# A nanobody against a thioredoxin domain protein

The target is a thioredoxin domain-containing protein from Candidatus Kryptonia, or possibly one domain of it: MKIQFLYFSDCPNHKKARENLLEAIEKARIKDYHIEEIEIKTEEEALKYKFPGSPTIRVNGVDVDPSYMDSGNYGMTCRIYKINGQFYGAPTVEMIKEALEDASFYEGIKEVGGCC

The starting nanobody is: QVQLVETGGGLVQAGGSLRLSCAASGRTSRIETMAWFRQAPGTEREFVALILYNGATDYADSVKGRFVISRDNDKNMAYLQMNSLKSEDTAIYYCGANPLRGNYDEDTGEVKFYWGQGTQVTVSS

A model of the two together, with the target as the first chain:
């Protein structure tokens, strides 16, 4: 399982997001994973990584926010997560945990010869 | 910190249009998020629209297709173009903002907006 953690240092929420990611990994009982941490330092890098704002977490290339739609709005900016009518500066433990569980389920299907 | 002043409220007939403006002033960092919320008497404050520094937007379902949020980053202004107004849109409209190094709840990560005083919008039937 490949996890990408992308952030822009001027946004303060990457610390909270890192804590939430580690807690979600533990709660989802993920054993075999790799975290690639990527600091976005330029607008060119933001475009290269299709970075919509800080922090961003991807599991096997898929954003952890199930409502995320790539609109082409990339940049060195702070990201807002809308969850149950409330606004957060980082993905929650539960959001990340569900994405990890979905990725684990998908990997299990591929290993059994692509059933379904 | 961040001070916000809303303008453009008033009385308008149903089906009409109104444009709200929000001027932000601050000293420490650029304004990342600008948002509009509204509150009718006897209700909770509800989300209307937001816009990020990079121009990305989000809207409440109740206003999608009728309201357009925009911003002028050079002037620290946000605008809410309200079209096809309904009596249900009657409320006090509040501008909210969160600067680049803004405030978030330490436990939940929830955004702590700075708020303006509000501007009244009244839609007559």
């Amino acid at each position: 399982m490949k996890i990408q953690f992308l952030y822009f240092s001027d946004c303060p929420n990457h610390k909270k997001a890192r804590e939430n990611l580690l807690e979600a990994i533990e709660k989802a009982r993920i054993k075999d994973y790799h975290i690639e941490e990527i600091e976005i330092k330029t607008e060119e890098e933001a475009l290269k990584y299709k970075f919509p704002g800080s922090p961003t977490i991807r599991v096997n290339g898929v954003d952890v926010d199930p409502s995320y739609m790539d609109s082409g709005n990339y940049g060195m900016t702070c990201r807002i997560y809308k969850i149950n009518g409330q606004f957060y500066g980082a993905p929650t433990v539960e959001m990340i945990k569900e994405a990890l569980e979905d990725a684990s389920f998908y990997e299990g299907i591929k290993e059994v010869g692509g059933c379904c | 910190q961040v001070q916000l002043v809303e303008t453009g409220g008033g009385l308008v007939q149903a089906g009409g249009s109104l444009r709200l403006s929000c001027a932000a002033s601050g000293r420490t960092s650029r304004i990342e998020t600008m948002a509009w919320f509204r509150q009718a008497p006897g209700t909770e404050r509800e989300f209307v629209a937001l816009i990020l520094y990079n121009g990305a937007t989000d809207y409440a379902d109740s206003v999608k297709g009728r309201f357009v949020i925009s911003r002028d980053n050079d002037k620290n202004m946000a605008y809410l173009q309200m079209n096809s107004l309904k009596s249900e849109d009657t409320a006090i409209y509040y501008c909210g903002a969160n600067p680049l190094r803004g405030n978030y709840d330490e436990d939940t990560g929830e955004v702590k907006f700075y708020w303006g005083q509000g501007t009244q919008v009244t839609v007559s039937s």

Residues are numbered sequentially along each chain, without an antibody numbering scheme. All structures and statements about binding here come from computation, not experiment.

The nanobody's CDR1 and CDR2 loops meet the target segment from Asn73 to Lys82, and two framework phenylalanines rest on target Phe87. CDR3 follows the target from Gln86 to Gly89 and reaches Asp10 and the helix bearing Asn13 and Lys16. Each variant is compared with the reference, the best design so far.

## CDR3 along the target strand

The first change is Thr108Asp, at a nanobody residue that only grazes target Tyr88. Predicted binding is essentially unchanged, so the reference stays. The aspartate settles against Tyr88 while the nanobody's Glu110 loses contact with target Gln86, and the effects may cancel.

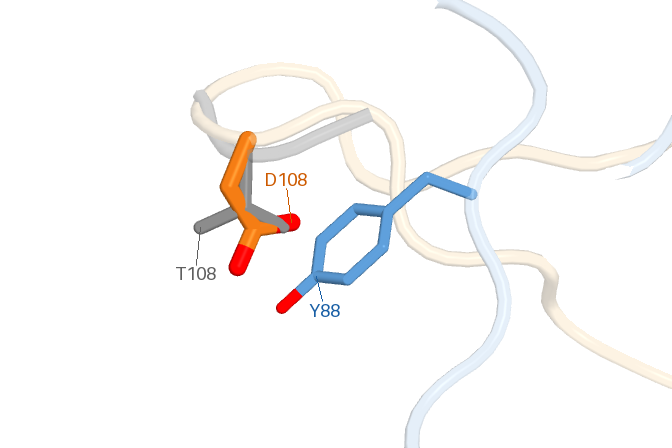
Thr108Asp beside target Tyr88, with the old side chain in gray, the new one in orange and target residues in blue. Dashes in these pictures mark polar contacts in a single prediction; some don't hold up in repeat predictions, and the text doesn't count them.

The next variant combines Leu100Pro, Asp107Asn and Val111Thr. Leu100 lies against target Asp10, and the backbone of Asp107 hydrogen-bonds to target Lys16. Val111 pairs its backbone with target Phe87 and touches both that ring and Tyr88. The variant is expected to be a much weaker binder and is dropped. It cannot be docked reliably. Proline may distort the loop, or polar threonine may suit the aromatic patch poorly, but the causes cannot be separated.

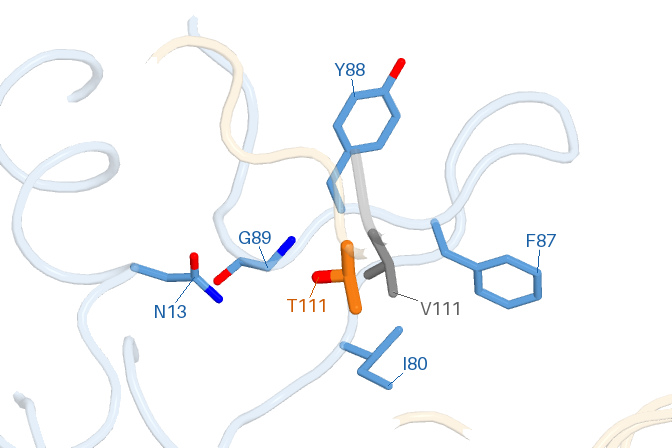
Val111Thr with target Phe87, Tyr88 and Gly89.

Glu110Ile replaces an acid that rests on target Gln86 and Tyr88. This change is predicted to strengthen binding, and the variant becomes the reference. Isoleucine keeps only the Tyr88 contact, which suggests that a nonpolar side chain suits that ring better than a charged one.

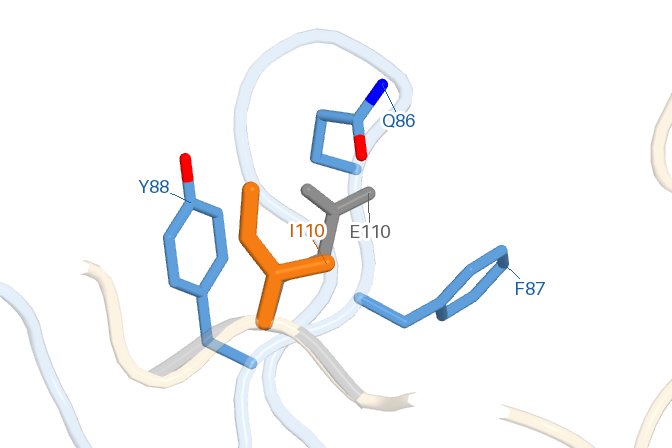
Glu110Ile with target Gln86, Phe87 and Tyr88.

## CDR2 and CDR3 around the central patch

In CDR2, Leu52Trp enlarges a residue that, in this reference, sits just at the edge of target Cys78 and Ile80. The variant is predicted to bind worse and is set aside. Tryptophan hydrogen-bonds to the Cys78 backbone and joins the nanobody's Val111 against Ile80, but nanobody Leu50 leaves target Phe87. The bulky ring probably disturbs the neighboring fit.

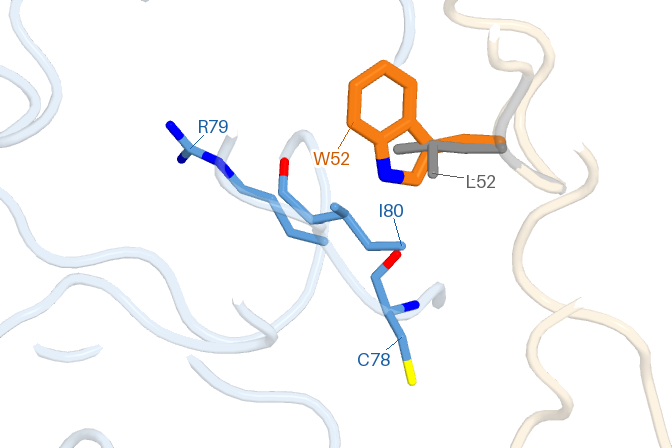
Leu52Trp with target Cys78, Arg79 and Ile80.

Back in CDR3, Ile110Thr alters the side chain lying on target Tyr88. It is predicted to weaken binding, so isoleucine stays. Threonine still touches the ring, though the bond from nanobody Asp107 to target Lys16 disappears. Like glutamate, threonine is more polar than isoleucine, again pointing to a hydrophobic preference.

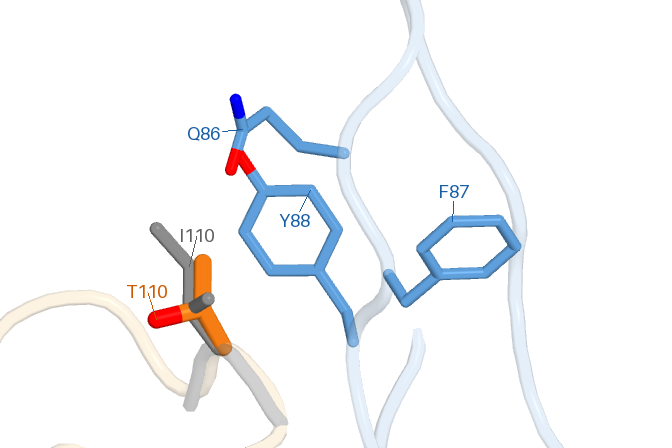
Ile110Thr with target Gln86, Phe87 and Tyr88.

Gly109Met adds a side chain where the nanobody has only a backbone hydrogen bond to target Gly89. The result is expected to be a stronger binder and takes over as the reference. Methionine keeps that bond and reaches target Asn13, Lys16 and Ala90. Filling this space apparently outweighs two losses: nanobody Tyr104 leaves target Pro12, and Asp107 no longer bonds to Lys16.

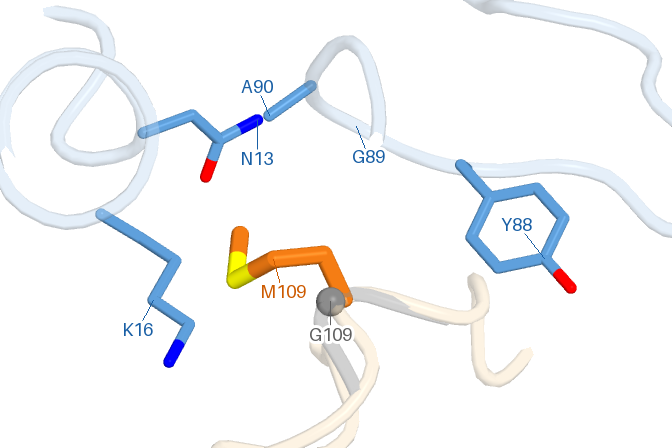
Gly109Met with target Asn13, Lys16, Gly89 and Ala90.

Asp58Thr, Tyr104Trp and Asp107Lys come together. Asp58 in CDR2 forms a salt bridge with target Lys82, Tyr104 lies on target Asn13 and Gly89, and Asp107 now only brushes Lys16. This combination is predicted to bind worse and is not kept. Threonine finds no lasting partner, tryptophan trades Gly89 for Pro12, and the new lysine stays marginal. The lost contacts or the like charge near Lys16 could each contribute.

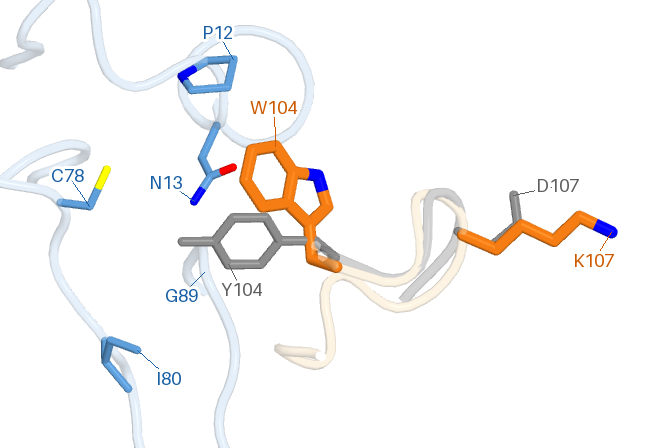
Tyr104Trp and Asp107Lys with target Pro12, Asn13 and Gly89.

Asp107Pro changes that peripheral residue near target Lys16 on its own. Binding is predicted to stay about level, and the reference holds. Proline is just as loosely engaged, so the acid seems to contribute little.

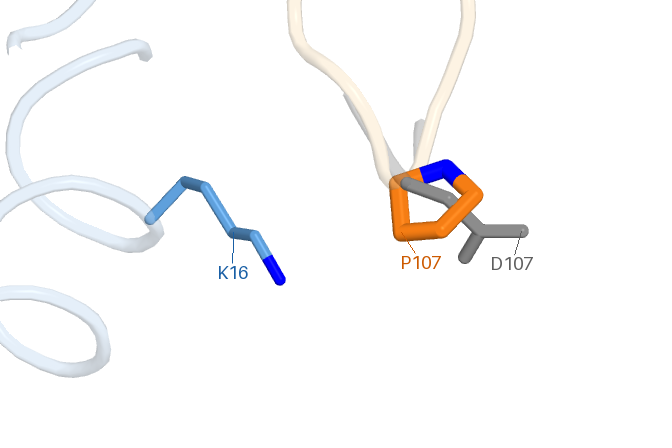
Asp107Pro beside target Lys16.

Another variant carries Gly55Phe, Ala56Gly and Tyr104Asn. In CDR2, Gly55 skims target Asn73 and Ala56 rests against it, while Tyr104 covers target Asn13 and Gly89. The variant is expected to bind about as well as the reference, which remains in place. All three new residues make only faint contact, and nanobody Val111 gains target Ile80. Either the lost contacts matter little or the effects offset one another.

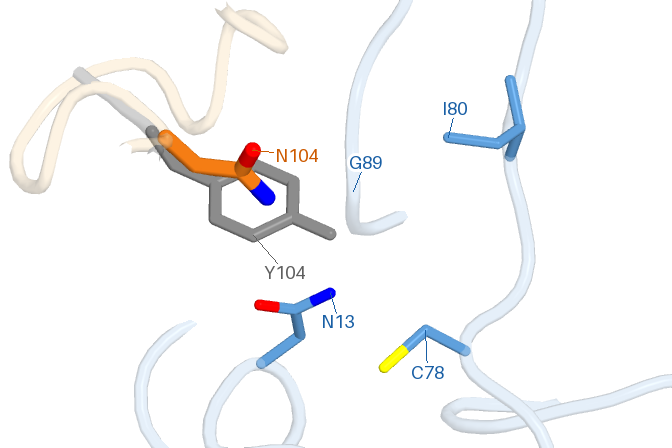
Tyr104Asn with target Asn13, Ile80 and Gly89.

Asp58Leu removes the charge that pairs with target Lys82. Predicted binding hardly moves, and aspartate is retained. Leucine lies against the lysine, so nonpolar contact can probably stand in for the salt bridge.

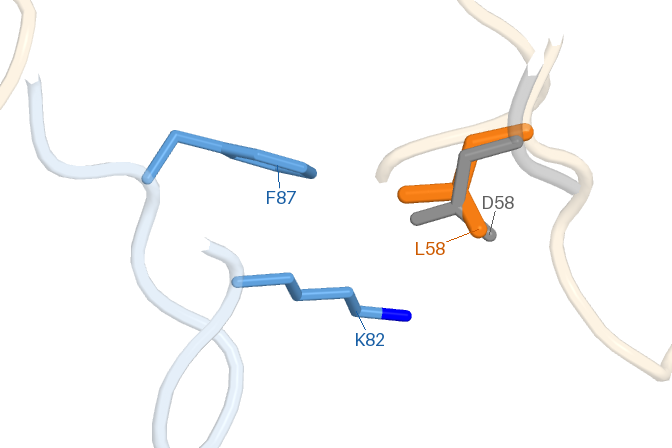
Asp58Leu with target Lys82 and Phe87.

Tyr53Arg, Asn54Val and Ala56Gly all fall in CDR2. Tyr53 scarcely reaches target Thr77, and Ala56 touches target Asn73. Asn54 contacts both and hydrogen-bonds to the backbones of target Pro52 and Asn73. Together the changes are predicted to strengthen binding, and all three enter the reference. Valine gives up the hydrogen bonds but fits against Asn73, Tyr74, Gly75 and Thr77, while arginine and glycine make little contact. The broader packing is a plausible explanation, although no variant tests valine alone.

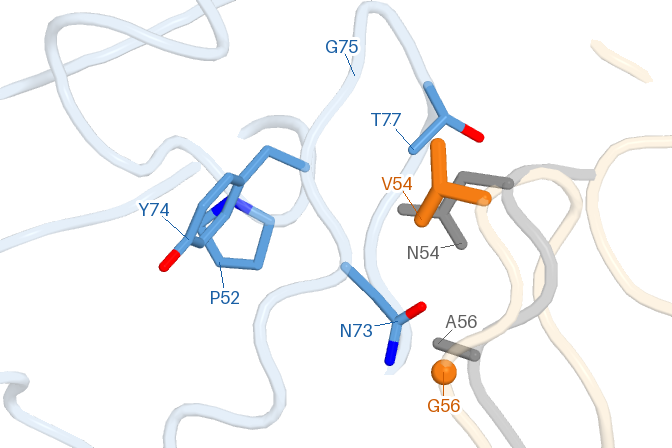
Asn54Val and Ala56Gly with target Pro52, Asn73, Tyr74, Gly75 and Thr77.

## CDR1 and the target segment from Met76 to Ile80

Thr33Val swaps a hydroxyl for a methyl group on a nanobody residue touching target Ile80. The variant is expected to be a weaker binder and is discarded. Valine touches Ile80 too, so the contacts offer no explanation.

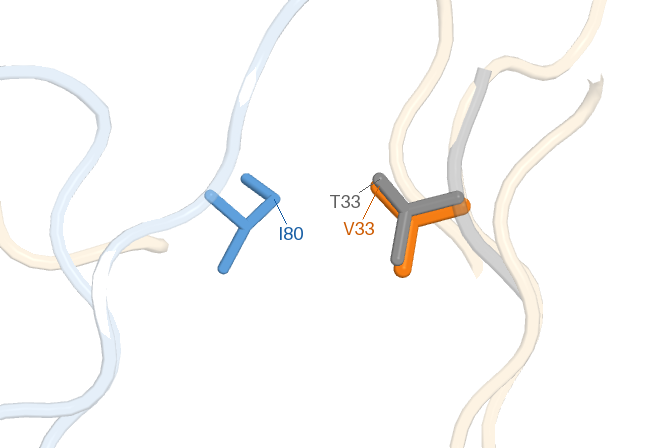
Thr33Val beside target Ile80.

Glu32Asp shortens a side chain that lies on target Cys78 and hydrogen-bonds to its backbone and to Thr77. Binding is predicted to weaken, so glutamate stays. Aspartate keeps those interactions and also presses on Thr77, but nanobody Tyr104 loses a hydrogen bond to target Asn13. The shorter reach may shift the whole nanobody.

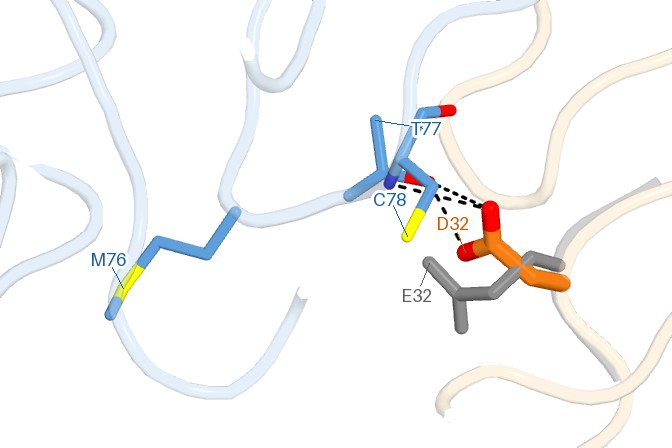
Glu32Asp with target Met76, Thr77 and Cys78.

Arg30Gly removes a side chain that hydrogen-bonds to the backbone of target Met76. This variant is predicted to bind far worse and is rejected. Glycine makes no lasting contact. Nanobody Arg53 takes over the Met76 bond, but Val54 leaves target Gly75 and Leu100 leaves target Asp10. Arg30 therefore seems to help position the other loops, though glycine's flexibility may also matter.

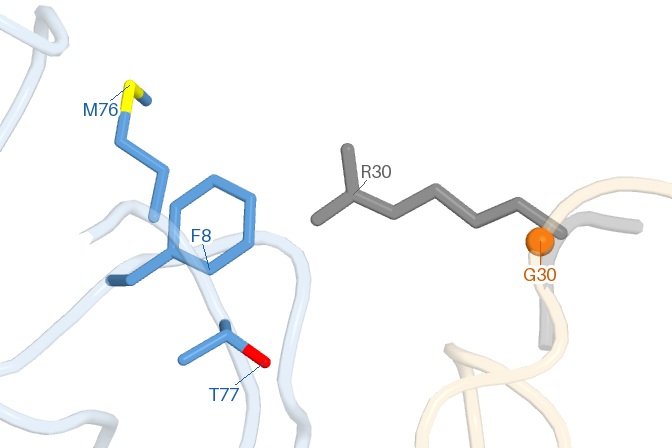
Arg30Gly with target Phe8, Met76 and Thr77.

Glu32Gln keeps the length of the residue bonded to target Thr77 and Cys78 but removes its charge. It is predicted to weaken binding sharply, and the reference is unchanged. The model yields no trustworthy placement of the nanobody. Taken with the aspartate variant, this suggests that the site needs both glutamate's reach and its two hydrogen-bond-accepting oxygens.

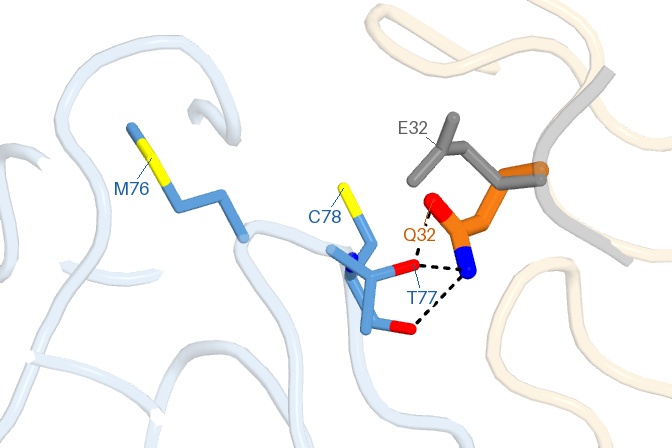
Glu32Gln with target Met76, Thr77 and Cys78.

## What the target asks of a binder

The best design carries Tyr53Arg, Asn54Val, Ala56Gly, Gly109Met and Glu110Ile: QVQLVETGGGLVQAGGSLRLSCAASGRTSRIETMAWFRQAPGTEREFVALILRVGGTDYADSVKGRFVISRDNDKNMAYLQMNSLKSEDTAIYYCGANPLRGNYDEDTMIVKFYWGQGTQVTVSS

It is expected to be a much stronger binder than the starting nanobody, with moderate confidence in the modelled interface.

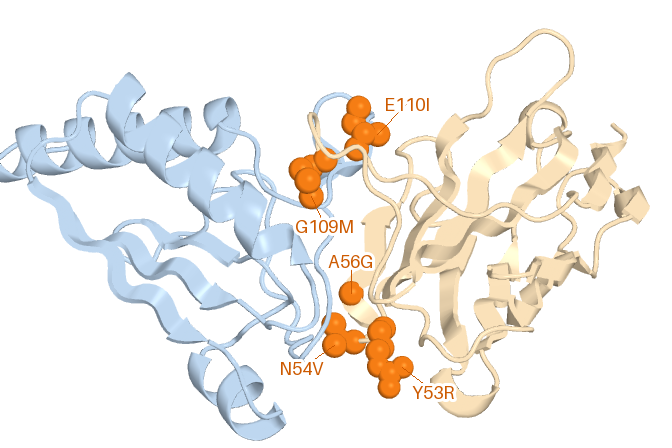
The final complex, with the target in pale blue, the nanobody in pale orange and side chains that differ from the start as orange spheres.

The predictions favor precise polar anchors in CDR1: Arg30 for the target's Met76 backbone and Glu32 for Thr77 and Cys78, with threonine kept at position 33. In CDR3 they favor nonpolar side chains, with Met109 reaching toward the target helix and Ile110 on target Tyr88. In CDR2 they favor Val54 against the target's Asn73 loop, as a set with Arg53 and Gly56.

The nanobody's Phe37, Phe47, Leu50, Val111 and Phe113 surround target Phe87, and Arg101 pairs with target Asp10, though none is tested alone. Nanobody positions 58, 107 and 108 tolerate the single changes tried. The predictions argue against tryptophan at 52, polar residues at 110, glycine at 30, shortening or neutralizing Glu32, and combining Leu100Pro, Asp107Asn and Val111Thr.